Nanobody design against 16S rRNA aminocarboxypropyltransferase

The target was 16S rRNA aminocarboxypropyltransferase: MIRLYAFRDNSCDPRKCTVKRMEKWEMVRVVDSLDRIPRSSLILDPTAEQALSPADRGIPSITALDCSWEVLDTRTIKRWPTRRALPYLVAANPVNFGRPLRLTSVEAFAAALYILGEEDQARQVLSKFNWGLHFLELNAEPLGEYAAAKNSAEVVEIQSYYL

The starting nanobody, numbered sequentially along its chain, was: EVQLVESGGGVVQPGGSLRLSCAASGFTVSGPAMYWYRQAAGIERELIARINGRGRIWYVDSVKGRFTISRDNSENTMYLQMNSLRAEDTGLYYCAKFEWIKGEFQVEEIWGQGTLVTVSS

The two are predicted to dock like this:
């Protein structure tokens, strides 16, 4: 089990709904201050230079930033040395079904958990959404390949087959 | 300039067939992954089929066994053969490809204009 954190800044974001549902089921700890996020947490950062990979296994927690990226300056996020972008995946949520890289927070957490070897936890968080488990079916091939990769470079190579 | 142009849509009775075409320019269809989407009225686009850069094919369950994706390098065209059409297959059909923006974990979405398929019940 990997601990999940979500930072929210009160913005009106469609991903806000999935984080609230996850919190209702005690699957994520929602915080309103960056100071409450451990320095050892893996930050899911779409601007990161390194893709998430199995080389990141053993990380104690994953953090999603459920806020406007326009206001989050890059100097602030550098407080966390482990920042990773998710590789190419397609959304299963009803707003963005089939669109690449348009994941809700629960989809982003599930992808990260799966790649890090926590498939049961990924299924558990997705199961609280009637469309959620379809995310794993939709992405079965690339997720399986990413989870079998050795490192970030191999994840980047694998994603090229879907681009 | 990278472009995709769909064609082959039309009106068909339930149980009928159509073949959609996605003509590509600015790249070779066999290199990248290529995608078919559909959009019914009032609903967001739905991914229905993909052929990846290694030629592996995926279909959404609702079309599996009825639709066949293929590509023809000599025509630089991707196809979607649609058989046993149903009323729920009515919608605007798009082909797409995605280009990686170098140095970023972001993609540029490249879509065709769409071709309308109407299955009248």
């Amino acid at each position: 089990m990997i601990r999940l954190y979500a930072f929210r800044d009160n913005s009106c974001d469609p991903r806000k709904c999935t984080v609230k549902r996850m919190e209702k089921w005690e699957m994520v700890r929602v915080v309103d201050s960056l100071d409450r996020i451990p320095r050892s947490s893996l930050i899911l950062d779409p601007t990161a230079e390194q893709a998430l990979s199995p080389a990141d296994r053993g990380i104690p927690s994953i953090t999603a930033l459920d806020c406007s990226w326009e206001v989050l300056d890059t100097r602030t996020i550098k407080r966390w040395p482990t920042r990773r972008a998710l590789p190419y995946l397609v959304a299963a949520n009803p707003v963005n079904f089939g669109r690449p890289l348009r994941l809700t927070s629960v989809e982003a957490f599930a992808a990260a958990l799966y790649i890090l070897g926590e498939e049961d936890q990924a299924r558990q968080v997705l199961s609280k959404f009637n469309w959620g488990l379809h995310f794993l079916e939709l992405n079965a091939e690339p997720l399986g390949e990413y989870a079998a990769a050795k490192n970030s470079a191999e994840v980047v190579e694998i994603q090229s087959y879907y681009l | 300039e990278v472009q995709l142009v769909e064609s082959g849509g039309g009106v068909v009775q339930p149980g009928g067939s159509l073949r959609l075409s996605c003509a590509a320019s600015g790249f070779t269809v066999s290199g990248p992954a290529m995608y078919w989407y559909r959009q019914a009225a009032g609903i967001e686009r739905e991914l229905i089929a993909r052929i990846n850069g290694r030629g592996r094919i995926w279909y959404v369950d609702s079309v599996k066994g009825r639709f066949t994706i293929s590509r023809d390098n000599s025509e630089n065209t991707m196809y979607l053969q649609m058989n046993s059409l149903r009323a729920e297959d009515t919608g605007l059909y798009y082909c797409a490809k995605f280009e990686w923006i170098k140095g970023e974990f972001q993609v540029e979405e490249i879509w065709g204009q769409g071709t309308l398929v109407t299955v009248s019940s």

All structures and binding outcomes here are a model's in silico predictions, not measurements.

The first step, A33W in the binder's CDR1, was predicted to weaken binding. Alanine had rested against target Y162 and shared a backbone hydrogen bond with target L163. Tryptophan kept only the Y162 contact, while binder Y35 lost its hydrogen bond to that residue and binder R50 its salt bridge to target E141. The large ring probably crowded the site, and the starting design remained the running best.

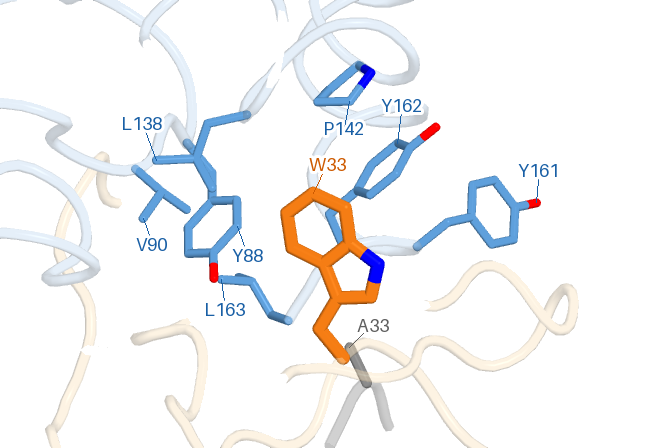
A33W near target Y161, Y162 and L163, with the old side chain gray, the new one orange and target residues blue. Dashes in these pictures mark polar contacts in a single prediction; the discussion ignores those that don't recur across predictions.

N52L+G53A+F105I+E109A, spanning CDR2 and CDR3, underperformed in silico and was dropped. L52 still met target Y162, but position 53 lost its backbone hydrogen bond to target Y161, and position 109 its salt bridges to target R99 and R102. F105 had covered a broad patch including target A48 to A51, whereas isoleucine only grazed the surface. No single change could be blamed.

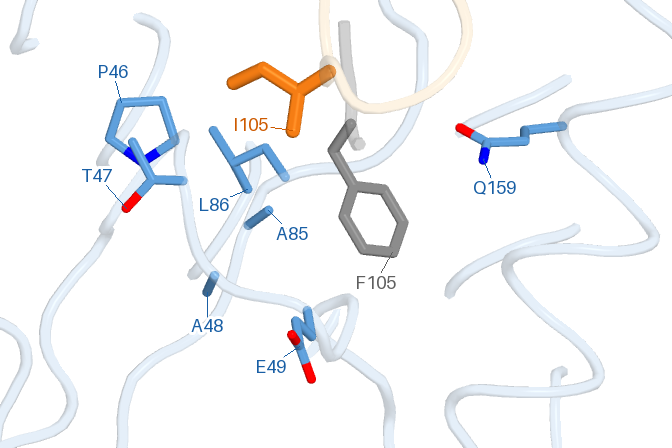
F105I beside target A48, E49 and A85.

W58Y in CDR2 was predicted to be tolerated, with no gain, so W58 stayed. Either ring lay against target L138, suggesting that the smaller aromatic was enough to cover this helical leucine.

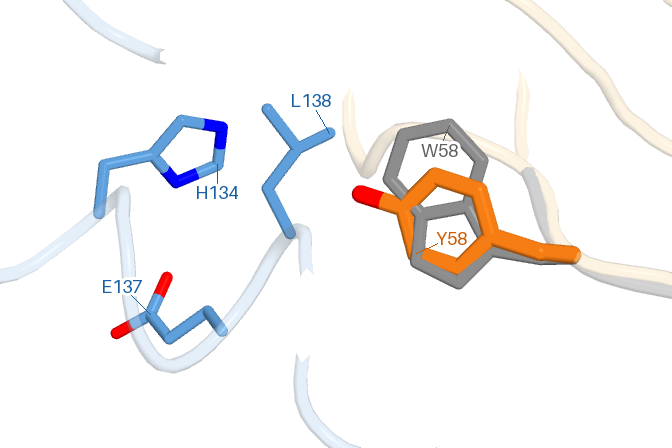
W58Y with target H134, E137 and L138.

F98W in CDR3 was predicted to strengthen binding. Phenylalanine had touched only target P100. Tryptophan also reached target Y88 and L163 and hydrogen-bonded to Y88. Its larger ring and NH donor apparently outweighed the loss of contacts from binder F105 to target E49 and binder W111 to target R99. This design became the running best.

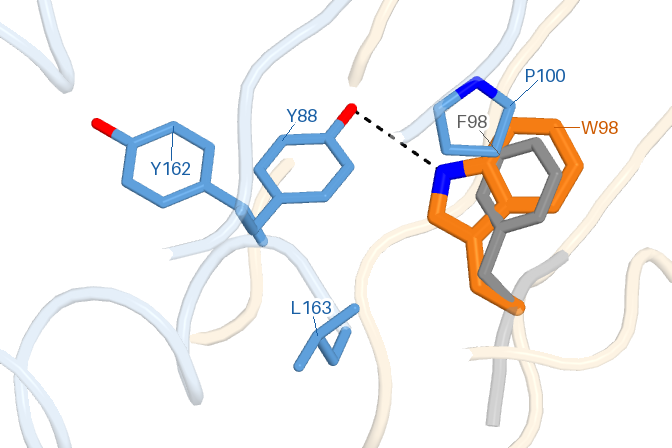
F98W among target Y88, P100, Y162 and L163.

T28S in CDR1 left predicted binding about the same and was not kept. Neither side chain made lasting contact with the target.

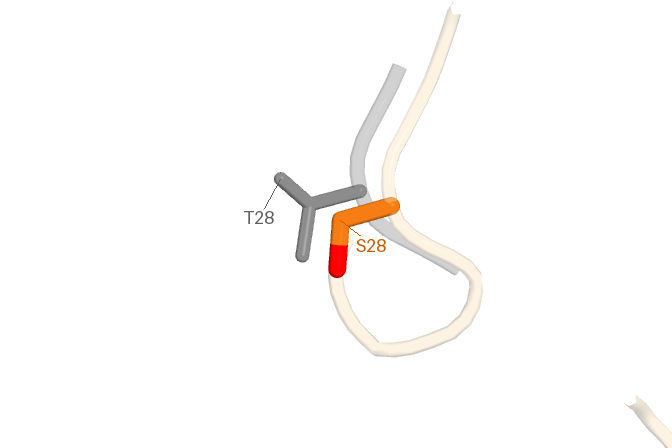
T28S, with no target residue near enough to draw.

A33G in CDR1 was predicted to be severely damaging and was discarded. Alanine had engaged target Y162 and L163, but the glycine variant could not be placed reliably on the target, leaving no new contacts to interpret.

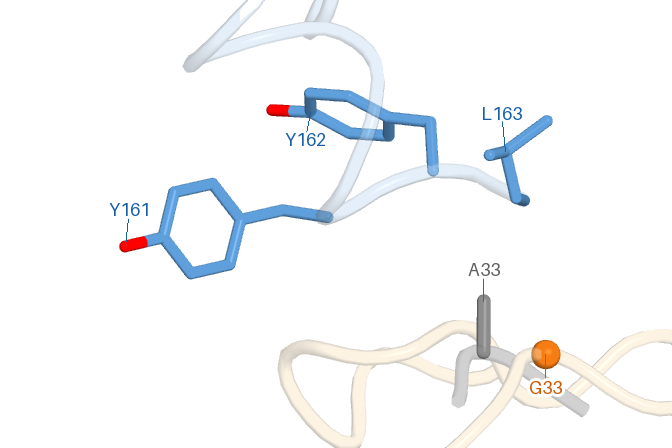
A33G beside target Y161, Y162 and L163.

R56S in CDR2 outperformed the running best by a wide margin in silico and replaced it. Arginine's salt bridges to target E141 and E145 gave way to a hydrogen bond from serine to E141. That trade alone did not explain the gain. Possibly a short, neutral side chain relieved crowding beside binder R50 and R54, which faced the same acidic helix.

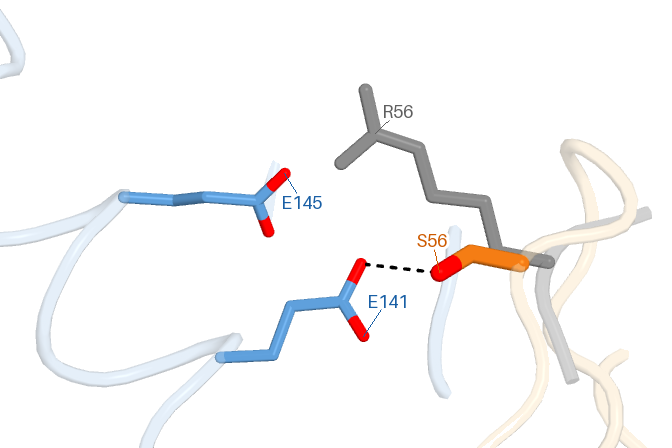
R56S facing target E141 and E145.

A33G, now made on the design carrying S56, was predicted to weaken binding greatly and was rejected. Glycine kept the backbone hydrogen bond to target L163 but lost the contact with target Y162. Binder R50 let go of target E141 and Y162, and binder W98 lost its hydrogen bond to target Y88. In this setting, alanine's methyl group may have steadied the neighbouring contacts.

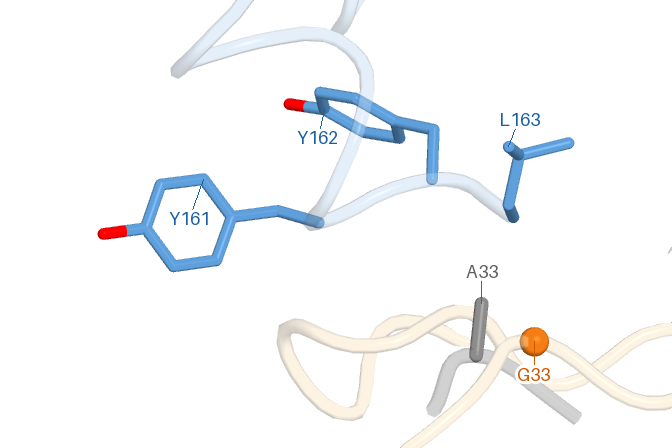
A33G with target Y161, Y162 and L163.

The CDR3 reversion W98F underperformed in silico, so tryptophan stayed. Phenylalanine held on to target P100 but gave up target Y88 and L163, mirroring the earlier step at this position. Binder F105 also slipped off target V156 and Q159.

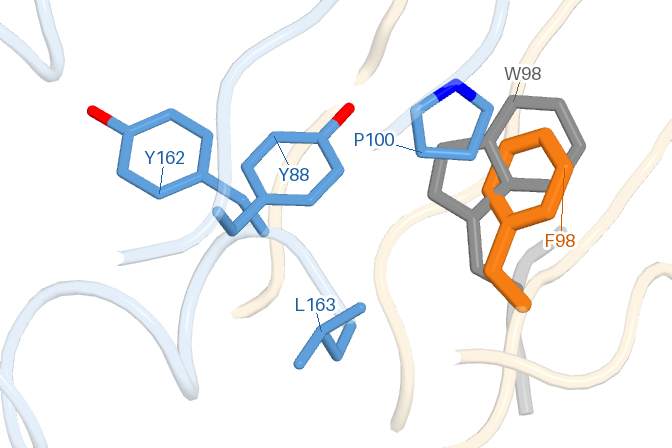
W98F among target Y88, P100, Y162 and L163.

Y35V+R50L+N52V+Q106I, touching all three CDRs, was predicted to be highly damaging and was dropped. The nanobody adopted a different pose, with L50 on target F97, V52 on target V90, and V35 and I106 out of steady contact. Gone were Y35's hydrogen bonds to target Y88 and Y162 and R50's salt bridge to target E141. Those polar links may have set the orientation, though the changes were not tested separately.

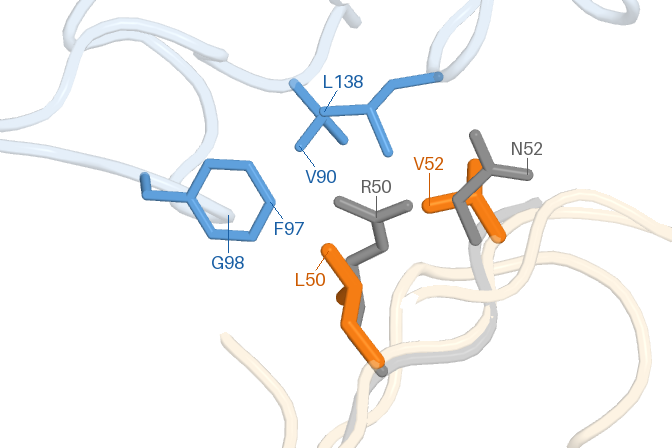
R50L and N52V near target V90, F97, G98 and L138, with the old binder laid onto the new pose.

W98Y in CDR3 was predicted to weaken binding and was not kept. Like phenylalanine, tyrosine reached only target P100, and its hydroxyl did not recover the hydrogen bond to target Y88. The site seemed to favor the size and donor geometry of an indole.

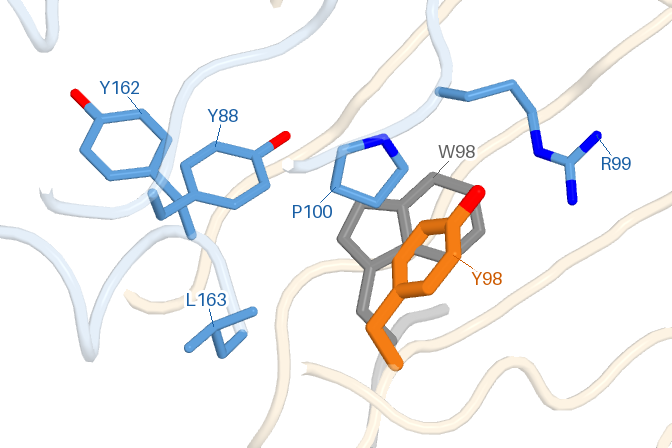
W98Y near target Y88, P100 and L163.

V29I+N52S+W98F+E108A, spread over the three CDRs, underperformed in silico and was set aside. Binder positions 29 and 108 had no lasting target contact before or after, and S52 still lay against target Y162. F98 again lacked the contacts with target Y88 and L163, which probably contributed, given its result alone.

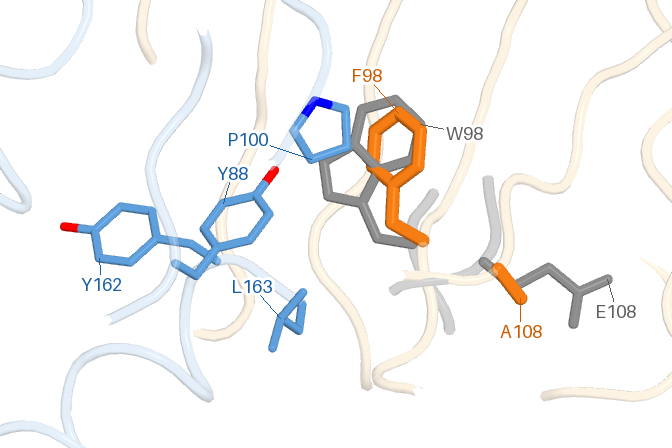
W98F and E108A with target Y88, P100, Y162 and L163.

On its own, E109A in CDR3 was predicted to weaken binding sharply, and E109 stayed. Glutamate had formed a salt bridge with target R99 and leaned on target P100, and alanine did neither. Binder W98 also lost hold of target Y88 and L163, suggesting that the charge pair helped position the rest of CDR3.

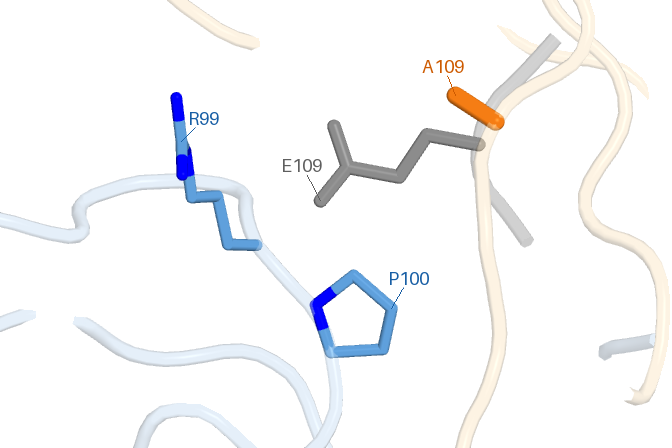
E109A beside target R99 and P100.

N52S alone, in CDR2, underperformed heavily in silico and was discarded. Both side chains sat against target Y162, so the contacts did not explain the loss, or why it was greater than in the combined step containing N52S.

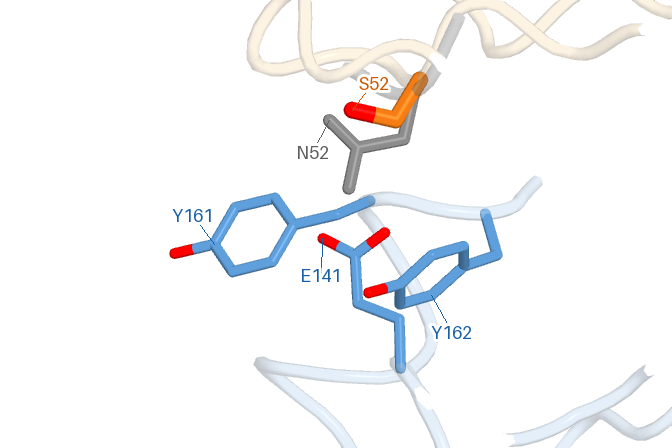
N52S near target E141, Y161 and Y162.

S56T in CDR2 was predicted to be tolerated, and the running best kept serine. Threonine only brushed target E141, where serine had made a hydrogen bond. This suggested that the earlier gain owed more to removing arginine than to forming that bond.

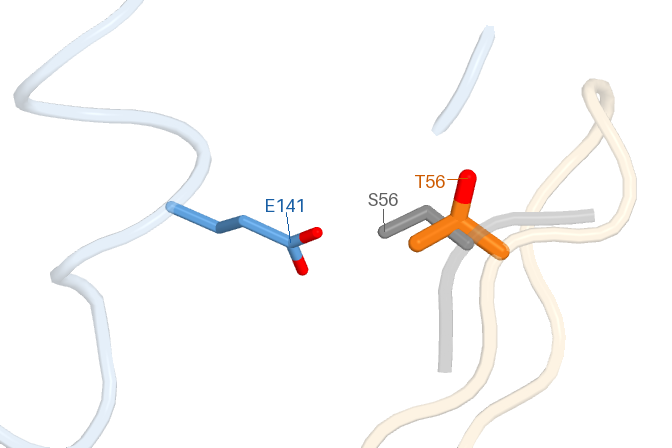
S56T facing target E141.

P32K+A33G+W100L+K102P, in CDR1 and CDR3, was predicted to be advantageous and became the running best. K32 settled against target L163, which proline had only skimmed. G33 lost target Y162 but kept its backbone hydrogen bond to L163, L100 preserved tryptophan's contact with that same leucine, and binder position 102 remained without steady contact. The accompanying changes apparently offset the cost of glycine, but none was tested alone.

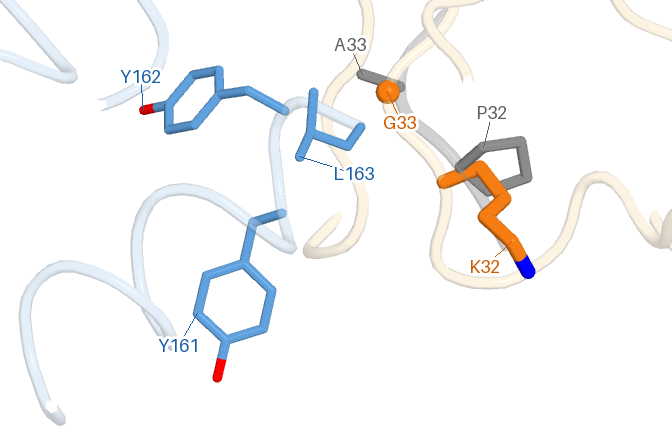
A33G and P32K beside target Y161, Y162 and L163.

The best design overall carried P32K+A33G+R56S+F98W+W100L+K102P and far outperformed the starting nanobody in silico, with a confidently modelled interface. Its sequence was: EVQLVESGGGVVQPGGSLRLSCAASGFTVSGKGMYWYRQAAGIERELIARINGRGSIWYVDSVKGRFTISRDNSENTMYLQMNSLRAEDTGLYYCAKWELIPGEFQVEEIWGQGTLVTVSS

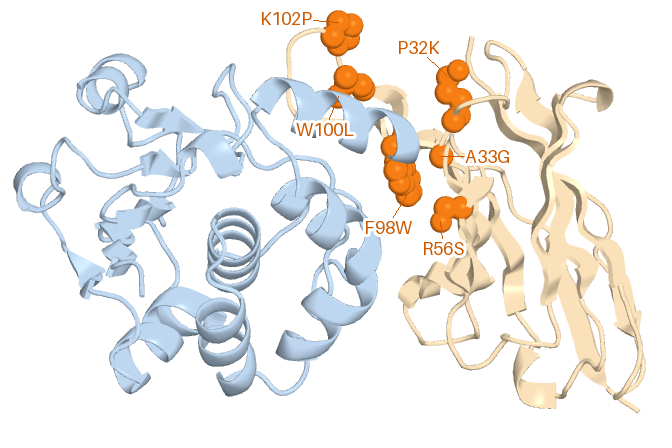
The whole final complex, with the target pale blue, the binder pale orange and side chains that differ from the start as orange spheres.

Against this target, the predictions favored a binder that gripped the terminal residues Y161 to L163 together with the loops bearing Y88 and F97 to R102. In CDR3, that meant tryptophan at 98 for target Y88 and P100, and glutamate at 109 for the target's basic R99 and R102. CDR2 did best with asparagine at 52 against target Y162, a small polar residue at 56 by target E141, and tryptophan or tyrosine at 58 over target L138. The best design also retained the hydrogen bonds of binder Y35 and G53, the salt bridge of R50 and the broad aromatic contact of F105, although these positions were only changed in groups.

The predictions disfavored, on the binder, arginine at 56 despite its salt bridges, smaller rings at 98, serine at 52, alanine at 109, and swapping the polar residues at 35, 50 and 52 together for aliphatic ones. At position 33 they favored a small residue over tryptophan, with glycine faring well only alongside the changes at 32, 100 and 102.